Substitutions in a minibinder against an ArsR family regulator

The target is an ArsR family transcriptional regulator from Bacillales.

Target sequence: MALTTEQIAAISKALSDPIRLRILDLIQAGYDQLSSSPPVTCCTGGVCVCDIQDALGMAQSKVSYHLRELKNAGLVNETKVGKWNFYMINYFTLKMFQEELQHRYNGGAENDATKLGDSESNRAGSA

Starting minibinder: RRRRERLRRELIRLAEDMMEDILDLYRAGRINDERLKVRFRNAVDNAAEVFRRRGLPFDGDEVYKALMKLEGFDDEKIYDIFEEYGEA

Predicted complex (target, then binder):
Amino acid sequence: MALTTEQIAAISKALSDPIRLRILDLIQAGYDQLSSSPPVTCCTGGVCVCDIQDALGMAQSKVSYHLRELKNAGLVNETKVGKWNFYMINYFTLKMFQEELQHRYNGGAENDATKLGDSESNRAGSA
Amino acid sequence: RRRRERLRRELIRLAEDMMEDILDLYRAGRINDERLKVRFRNAVDNAAEVFRRRGLPFDGDEVYKALMKLEGFDDEKIYDIFEEYGEA
Repeated sequence: MALTTEQIAAISKALSDPIRLRILDLIQAGYDQLSSSPPVTCCTGGVCVCDIQDALGMAQSKVSYHLRELKNAGLVNETKVGKWNFYMINYFTLKMFQEELQHRYNGGAENDATKLGDSESNRAGSA
Repeated sequence: RRRRERLRRELIRLAEDMMEDILDLYRAGRINDERLKVRFRNAVDNAAEVFRRRGLPFDGDEVYKALMKLEGFDDEKIYDIFEEYGEA
């Protein structure tokens, strides 16, 4: 058991807001799918707050509030590059969350062995 | 004890699975060398923090060795990331 009930609840609460899901979608898509370029040529792999603001049409304070909620739930990481803050999805938190739900609420009773032959996760670009 | 070691091995398996997913993206051309390094740094740091908070030993060398067995893996790109956790 990788997560406690309290931890599952905290992650679930952070995910229960449509705005935060849209923020995660933007971060997952990254600059490859945004019409803007990163403000620096650094190798962060994340998306800066200003580009999230532009994409959502939201004030910086509202975006920052939602990013803080995601960060506190362990769903995103912040990296500072100069004066810029970049956000990247914390895939280990998501992996633990996914596996814990599957473990507790086993709808199929199958393990990783049956999923290895043709896993949709191996085609993350088509997810 | 036995419960703690079982939890530790379960978390190691999850970390390895996550990192194998990163390699799969790289092999498929969905992420480049720069993003590979960023994704592995993030993954290793996040896993180490989870282990630290739970008082479980995290052995970066254990995870690195599992990844070294994967065909097409070029360890030169990321080996420094795991070395930081394998020597401590």

Every structure and binding outcome here is a computed prediction, and nothing was measured.

Q: Does predicted binding survive p.Leu14Ile in the starting binder intact?

A: No, it weakens. Leu14, in the binder's first helix, rests against target Phe92, Lys95, Met96 and Glu99. Isoleucine keeps the others but loses Glu99, perhaps because branching nearer the backbone changes its reach in this setting. The starting design remains the current lead.

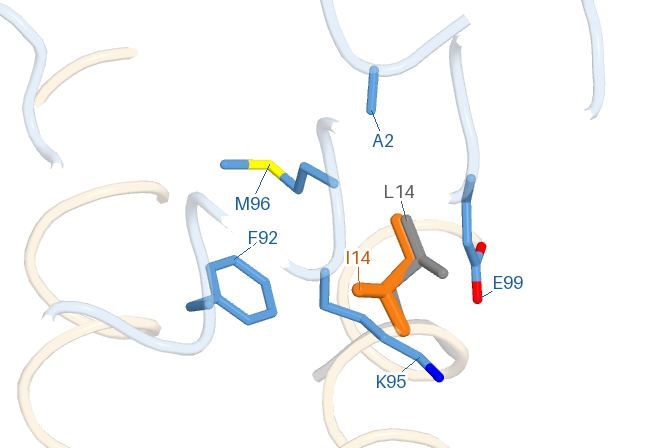
p.Leu14Ile near target Phe92, Lys95, Met96 and Glu99, with the old side chain grey, the new one orange and target residues blue. Dashes in these pictures mark polar contacts in a single prediction; a bond that most other predictions lack is treated as absent in the text.

Q: Describe the predicted binding consequence of p.Arg39Gln + p.Ala47Tyr + p.Arg54Tyr.

A: Decline, and a large one. In the binder's second helix, Arg39 lay against target Met88 and Tyr91, Ala47 met Phe92, and Arg54 hydrogen-bonded to the backbone of Ala2. The variant cannot be placed reliably. Tyrosine may crowd the space alanine occupied, but any of these substitutions could be responsible.

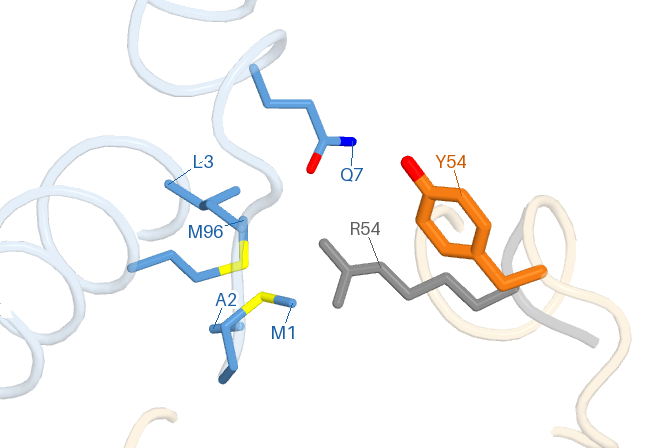
p.Arg54Tyr laid onto the earlier design's pose, near target Met1, Ala2, Leu3, Gln7 and Met96.

Q: True or false: p.Glu10Arg + p.Val38Ala is predicted to outperform the current lead in binding the target.

A: True, and it becomes the current lead. Glu10, in the first helix, only grazed target Met1. Arg10 forms salt bridges with Glu99 and Glu100 and leans on His103, while binder Arg13 gives up its bridge to Glu99. In the second helix, Ala38 loosens valine's contact with target Thr44, Gly45 and Met88. A positive charge beside an acidic patch is the likelier benefit, though the substitutions are not separated here.

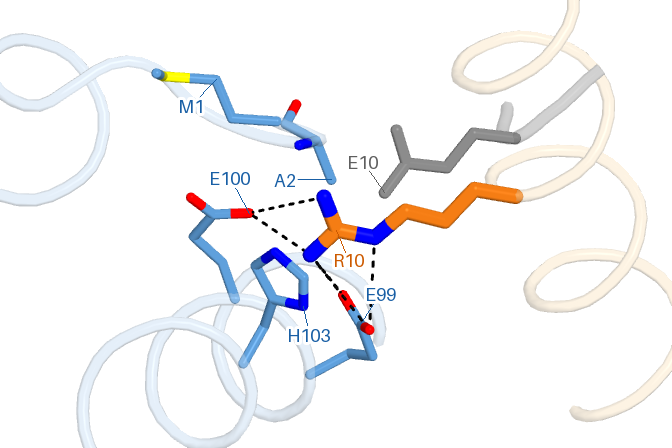
p.Glu10Arg near target Met1, Glu99, Glu100 and His103.

Q: Would p.Leu11Val + p.Asn42Trp + p.Asn46Arg hurt how this binder sticks to the target?

A: Yes, it is predicted to hurt badly, leaving no dependable bound arrangement. Binder Leu11 touched target Ala2 and Met96. In the second helix, Asn42 hydrogen-bonded to target Asn77, and Asn46 to Asn77 and Asn90. Much larger side chains may not fit this polar patch, and valine may fall short of leucine's partners.

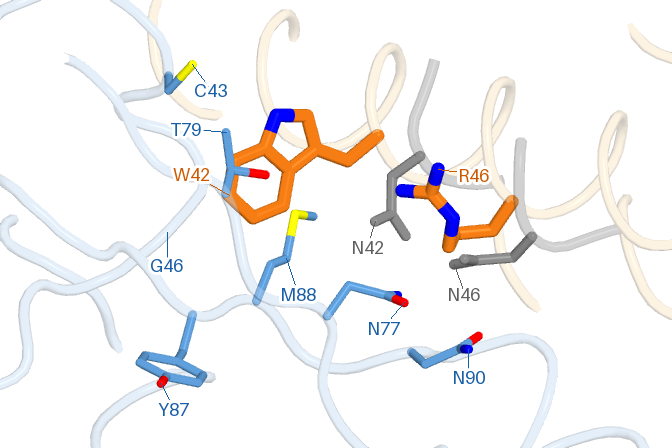
p.Asn42Trp + p.Asn46Arg near target Asn77, Met88 and Asn90.

Q: How is the computed favourability of binding affected by p.Arg6Phe + p.Asp21His + p.Ala38Ile?

A: It goes down sharply, and the complex becomes uncertain. Binder Arg6 had no stable partner, Ala38 brushed target Thr44, Gly45 and Met88, and Asp21, in the first helix, paired with target Lys95. Histidine lacks the negative charge for that salt bridge, a plausible but unisolated cause.

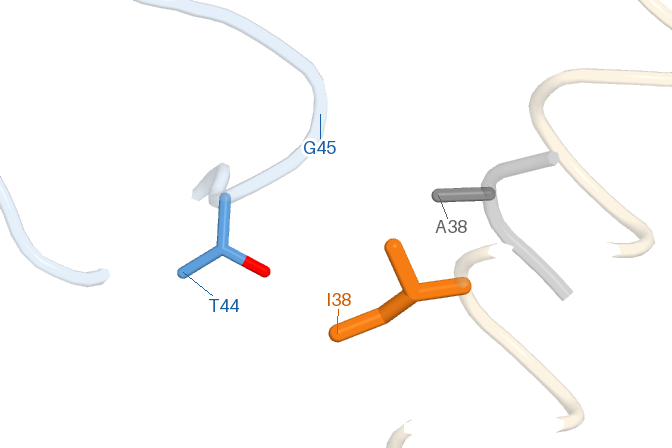
p.Ala38Ile near target Thr44 and Gly45.

Q: Does predicted binding survive p.Arg10Gln + p.Leu14Lys + p.Ala38Gly intact?

A: No, it weakens greatly, with no trustworthy placement on the target. Glutamine removes the charge that paired with target Glu99 and Glu100. Lysine brings a charge to where leucine met Phe92 and Met96, close to the target's own Lys95. Glycine may also loosen the second helix. Their shares of the loss are unknown.

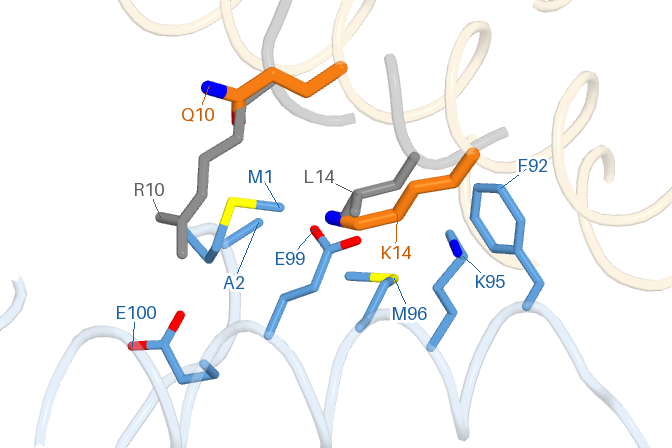
p.Arg10Gln + p.Leu14Lys near target Phe92, Lys95, Met96, Glu99 and Glu100.

Q: Describe the predicted binding consequence of p.Arg10Ala.

A: Decline. Arginine reached target Glu99, Glu100 and His103, whereas alanine makes no lasting contact. This substitution stands alone, so it supports a real contribution from the long, positive side chain in the model. Arg10 stays.

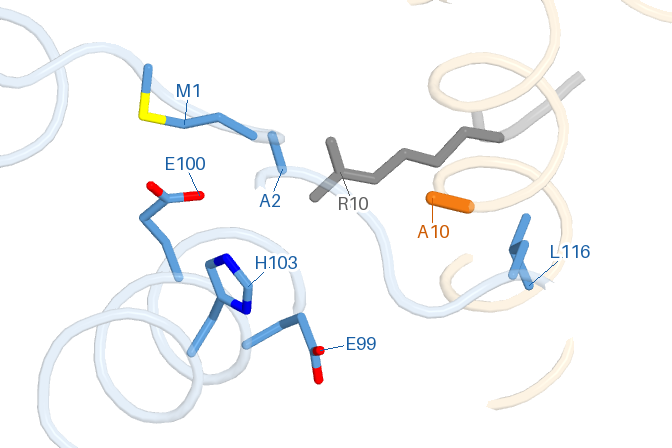
p.Arg10Ala near target Glu99, Glu100 and His103.

Q: True or false: p.Leu14Ile, made now in the binder carrying Arg10 and Ala38, is predicted to outperform the current lead.

A: True, and it takes over as the current lead. This time isoleucine keeps all of leucine's target partners: Phe92, Lys95, Met96 and Glu99. Nearby Arg10 might settle the helix differently, but unchanged contacts do not explain the gain. The same substitution can evidently fare differently in different backgrounds.

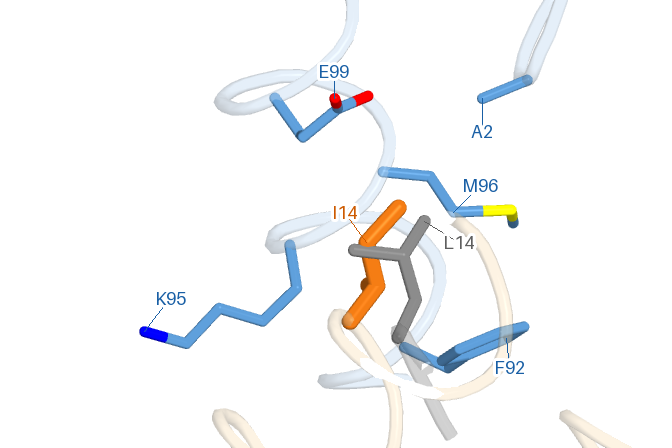
p.Leu14Ile near target Phe92, Lys95, Met96 and Glu99.

Q: Would p.Arg6Thr + p.Ile14Leu + p.Met18Arg hurt how this binder sticks to the target?

A: Yes, it is predicted to hurt severely, and no credible complex emerges. Binder position 6 had no regular contact, and leucine at 14 was compatible with earlier complexes. Suspicion therefore falls on position 18 in the first helix, where methionine lay against target Tyr91 and Phe92. Arginine would put a positive charge on that aromatic surface, near Lys95.

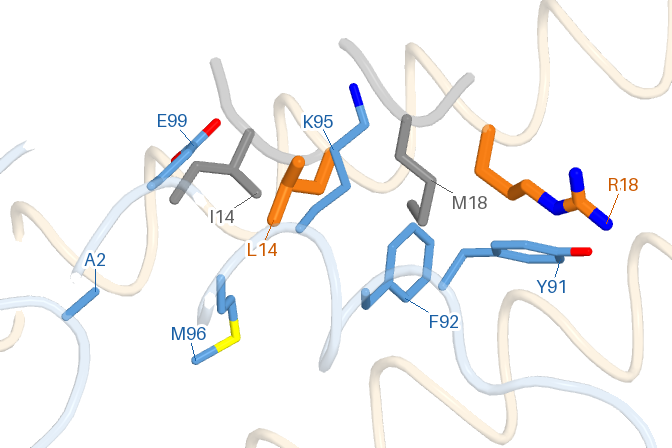
p.Ile14Leu + p.Met18Arg near target Tyr91, Phe92, Lys95, Met96 and Glu99.

Q: How is the computed favourability of binding affected by p.Ala15Leu + p.Met18Leu + p.Ala47Gly?

A: It goes up, and all the substitutions enter the current lead. Binder Leu15 meets target Phe92 as alanine did, but with more nonpolar surface. Leu18 keeps methionine's contacts with Tyr91 and Phe92 and adds Lys95. Gly47, on the second helix, withdraws to a faint touch on Phe92. The group may fit around that ring better, though no member can be credited alone.

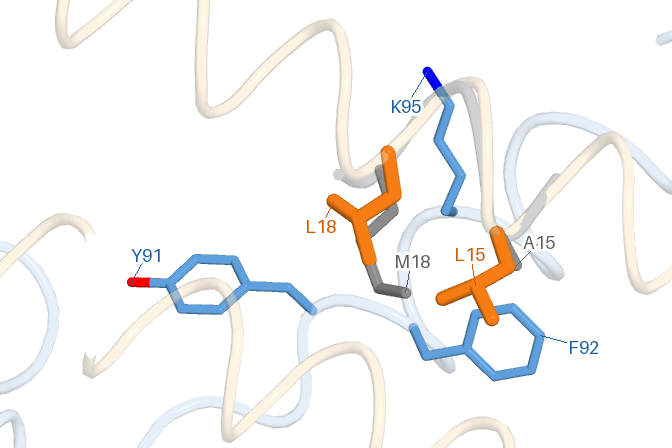
p.Ala15Leu + p.Met18Leu near target Tyr91, Phe92 and Lys95.

Q: Does predicted binding survive p.Leu15Phe + p.Asp21Asn + p.Ala43Leu intact?

A: No, it weakens greatly. Binder Phe15 still meets target Phe92, and Leu43 only skims it, as alanine did. Neutral Asn21 loses the salt bridge to target Lys95. Elsewhere, binder Arg10 leaves His103, Leu11 trades Ala2 for Phe92, and Leu7 picks up Ala2. Both the lost charge and added bulk around Phe92 may contribute.

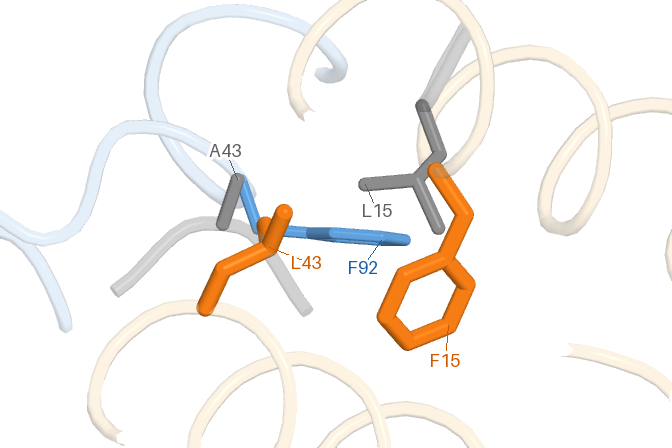
p.Leu15Phe + p.Ala43Leu near target Phe92.

Q: Describe the predicted binding consequence of p.Asn32Ser.

A: Negligible. Asn32, in a binder loop, had no steady partner. Serine hydrogen-bonds to the target's Asp32, and binder Arg39 gains contact with Met88. A hydrogen bond at the rim may do little more than replace one with water. The substitution is not kept.

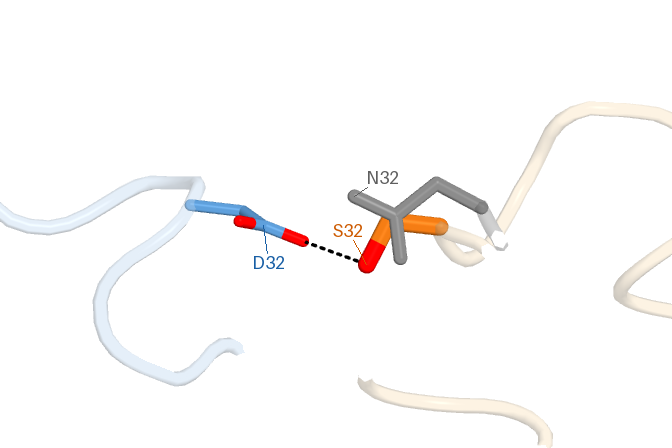
p.Asn32Ser near target Asp32.

Q: True or false: p.Leu67Ala + p.Phe73Tyr is predicted to outperform the current lead in binding the target.

A: False, the two roughly tie. Position 67 in the binder's third helix and position 73 in a loop have no persistent target contact before or after, which probably explains the tie. The current lead stands.

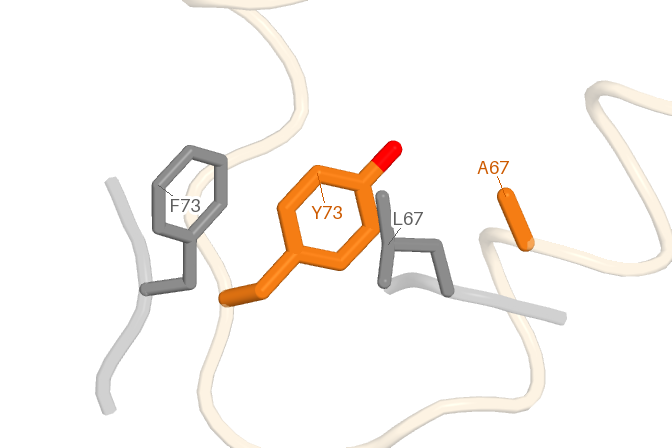
p.Leu67Ala + p.Phe73Tyr, with no target residue close enough to draw.

Q: Would p.Leu18Phe + p.Ala38Tyr + p.Val50Leu hurt how this binder sticks to the target?

A: Yes, it is predicted to hurt considerably. Binder Phe18 keeps target Tyr91 and Lys95 but loses Phe92. Tyr38 touches Thr44, as alanine did. Leu50, in the second helix, adds Thr93 to valine's contacts with Phe92 and Met96, and binder Leu7 gains Ala2. Every replacement is larger, so crowding may outweigh the new contacts.

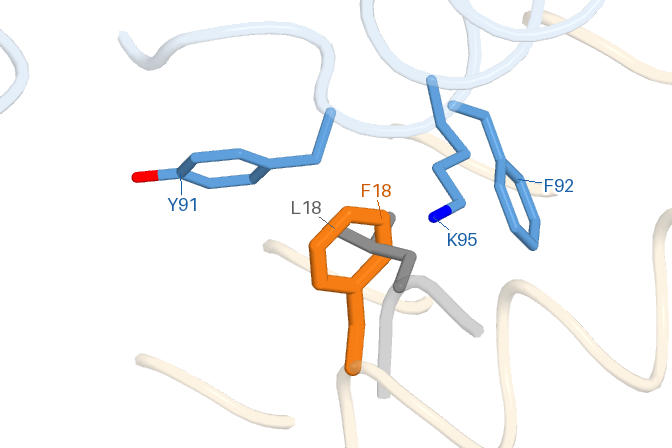
p.Leu18Phe near target Tyr91, Phe92 and Lys95.

Q: How is the computed favourability of binding affected by p.Leu67Ala + p.Gly86Ala?

A: It is essentially unaffected. These positions, in the binder's third and fourth helices, do not engage the target with either the old or the new side chains. Neither substitution is carried forward.

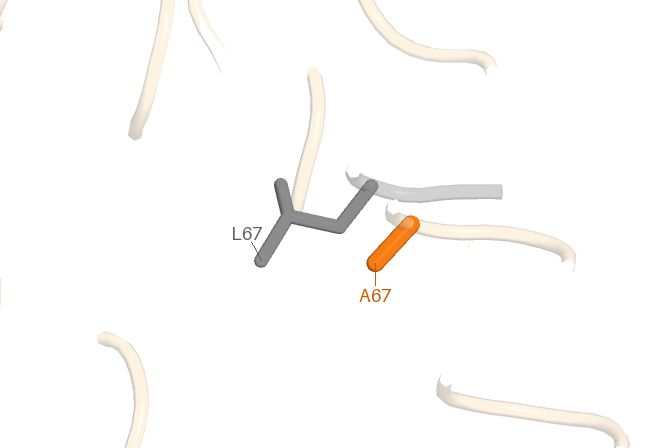
p.Leu67Ala, with no target residue near enough to draw.

Q: Does predicted binding survive p.Asn46Gln + p.Arg54His intact?

A: No, it weakens greatly. Binder Gln46 still touches target Asn90 but loses asparagine's hydrogen bonds to Asn77 and Asn90. His54 preserves the hydrogen bond to the Ala2 backbone. The binder shifts, with Leu7 replacing Leu11 against Ala2. Glutamine's extra methylene may misplace its amide, although the shorter histidine could also drive the shift.

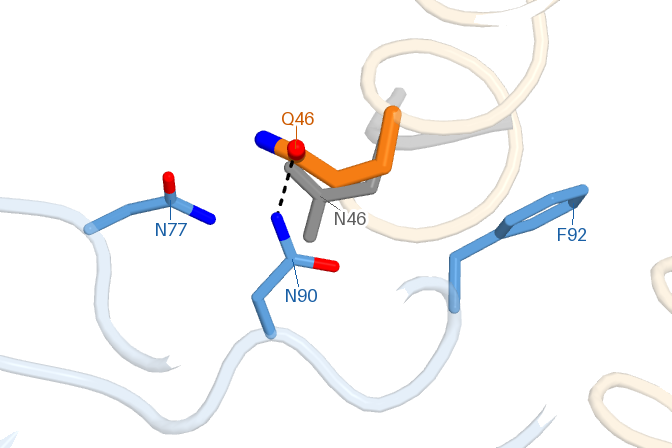
p.Asn46Gln near target Asn77, Asn90 and Phe92.

The best design overall carries p.Glu10Arg + p.Leu14Ile + p.Ala15Leu + p.Met18Leu + p.Val38Ala + p.Ala47Gly. It is predicted to bind far better than the starting design, with a confidently modelled interface.

Final sequence: RRRRERLRRRLIRILEDLMEDILDLYRAGRINDERLKARFRNAVDNGAEVFRRRGLPFDGDEVYKALMKLEGFDDEKIYDIFEEYGEA

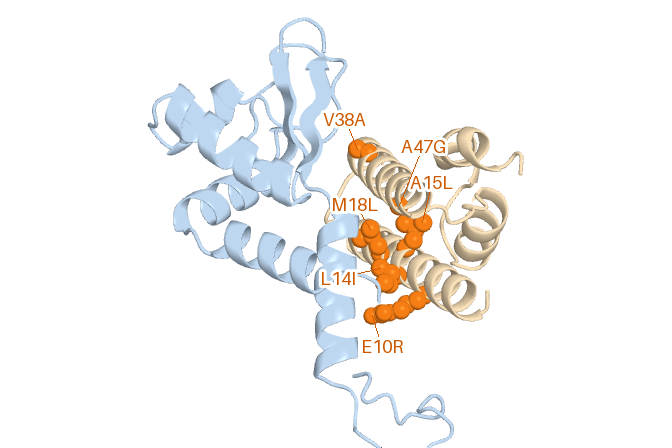
The whole final complex, with the target pale blue, the binder pale orange and side chains that differ from the start as orange spheres.

The predictions favour a binder that covers target Tyr91, Phe92 and Met96 with medium-sized aliphatic side chains: Leu11, Ile14, Leu15, Leu18 and Val50. The preference for isoleucine over leucine at 14 depends on the background. Around that centre, they favour complementary charges: binder Arg10 against target Glu99 and Glu100, the best-isolated contribution, along with Asp21 against Lys95 and the untested Arg35 against Asp32.

On the binder's second helix, the favoured design has Asn46 hydrogen-bonding to target Asn77 and Asn90, Asn42 to the backbone of Ile89 and Tyr91, and Arg54 to the backbone of Ala2. Arg39 rests on Tyr91, and positions 38 and 47 stay small.

The predictions disfavour designs that put aromatic bulk at binder positions 15, 18, 38 or 47, add positive charge at 14 or 18, remove the charge at 10 or 21, or enlarge the asparagines at 42 and 46. Most of these warnings come from combined substitutions, so blame on any single position remains an inference.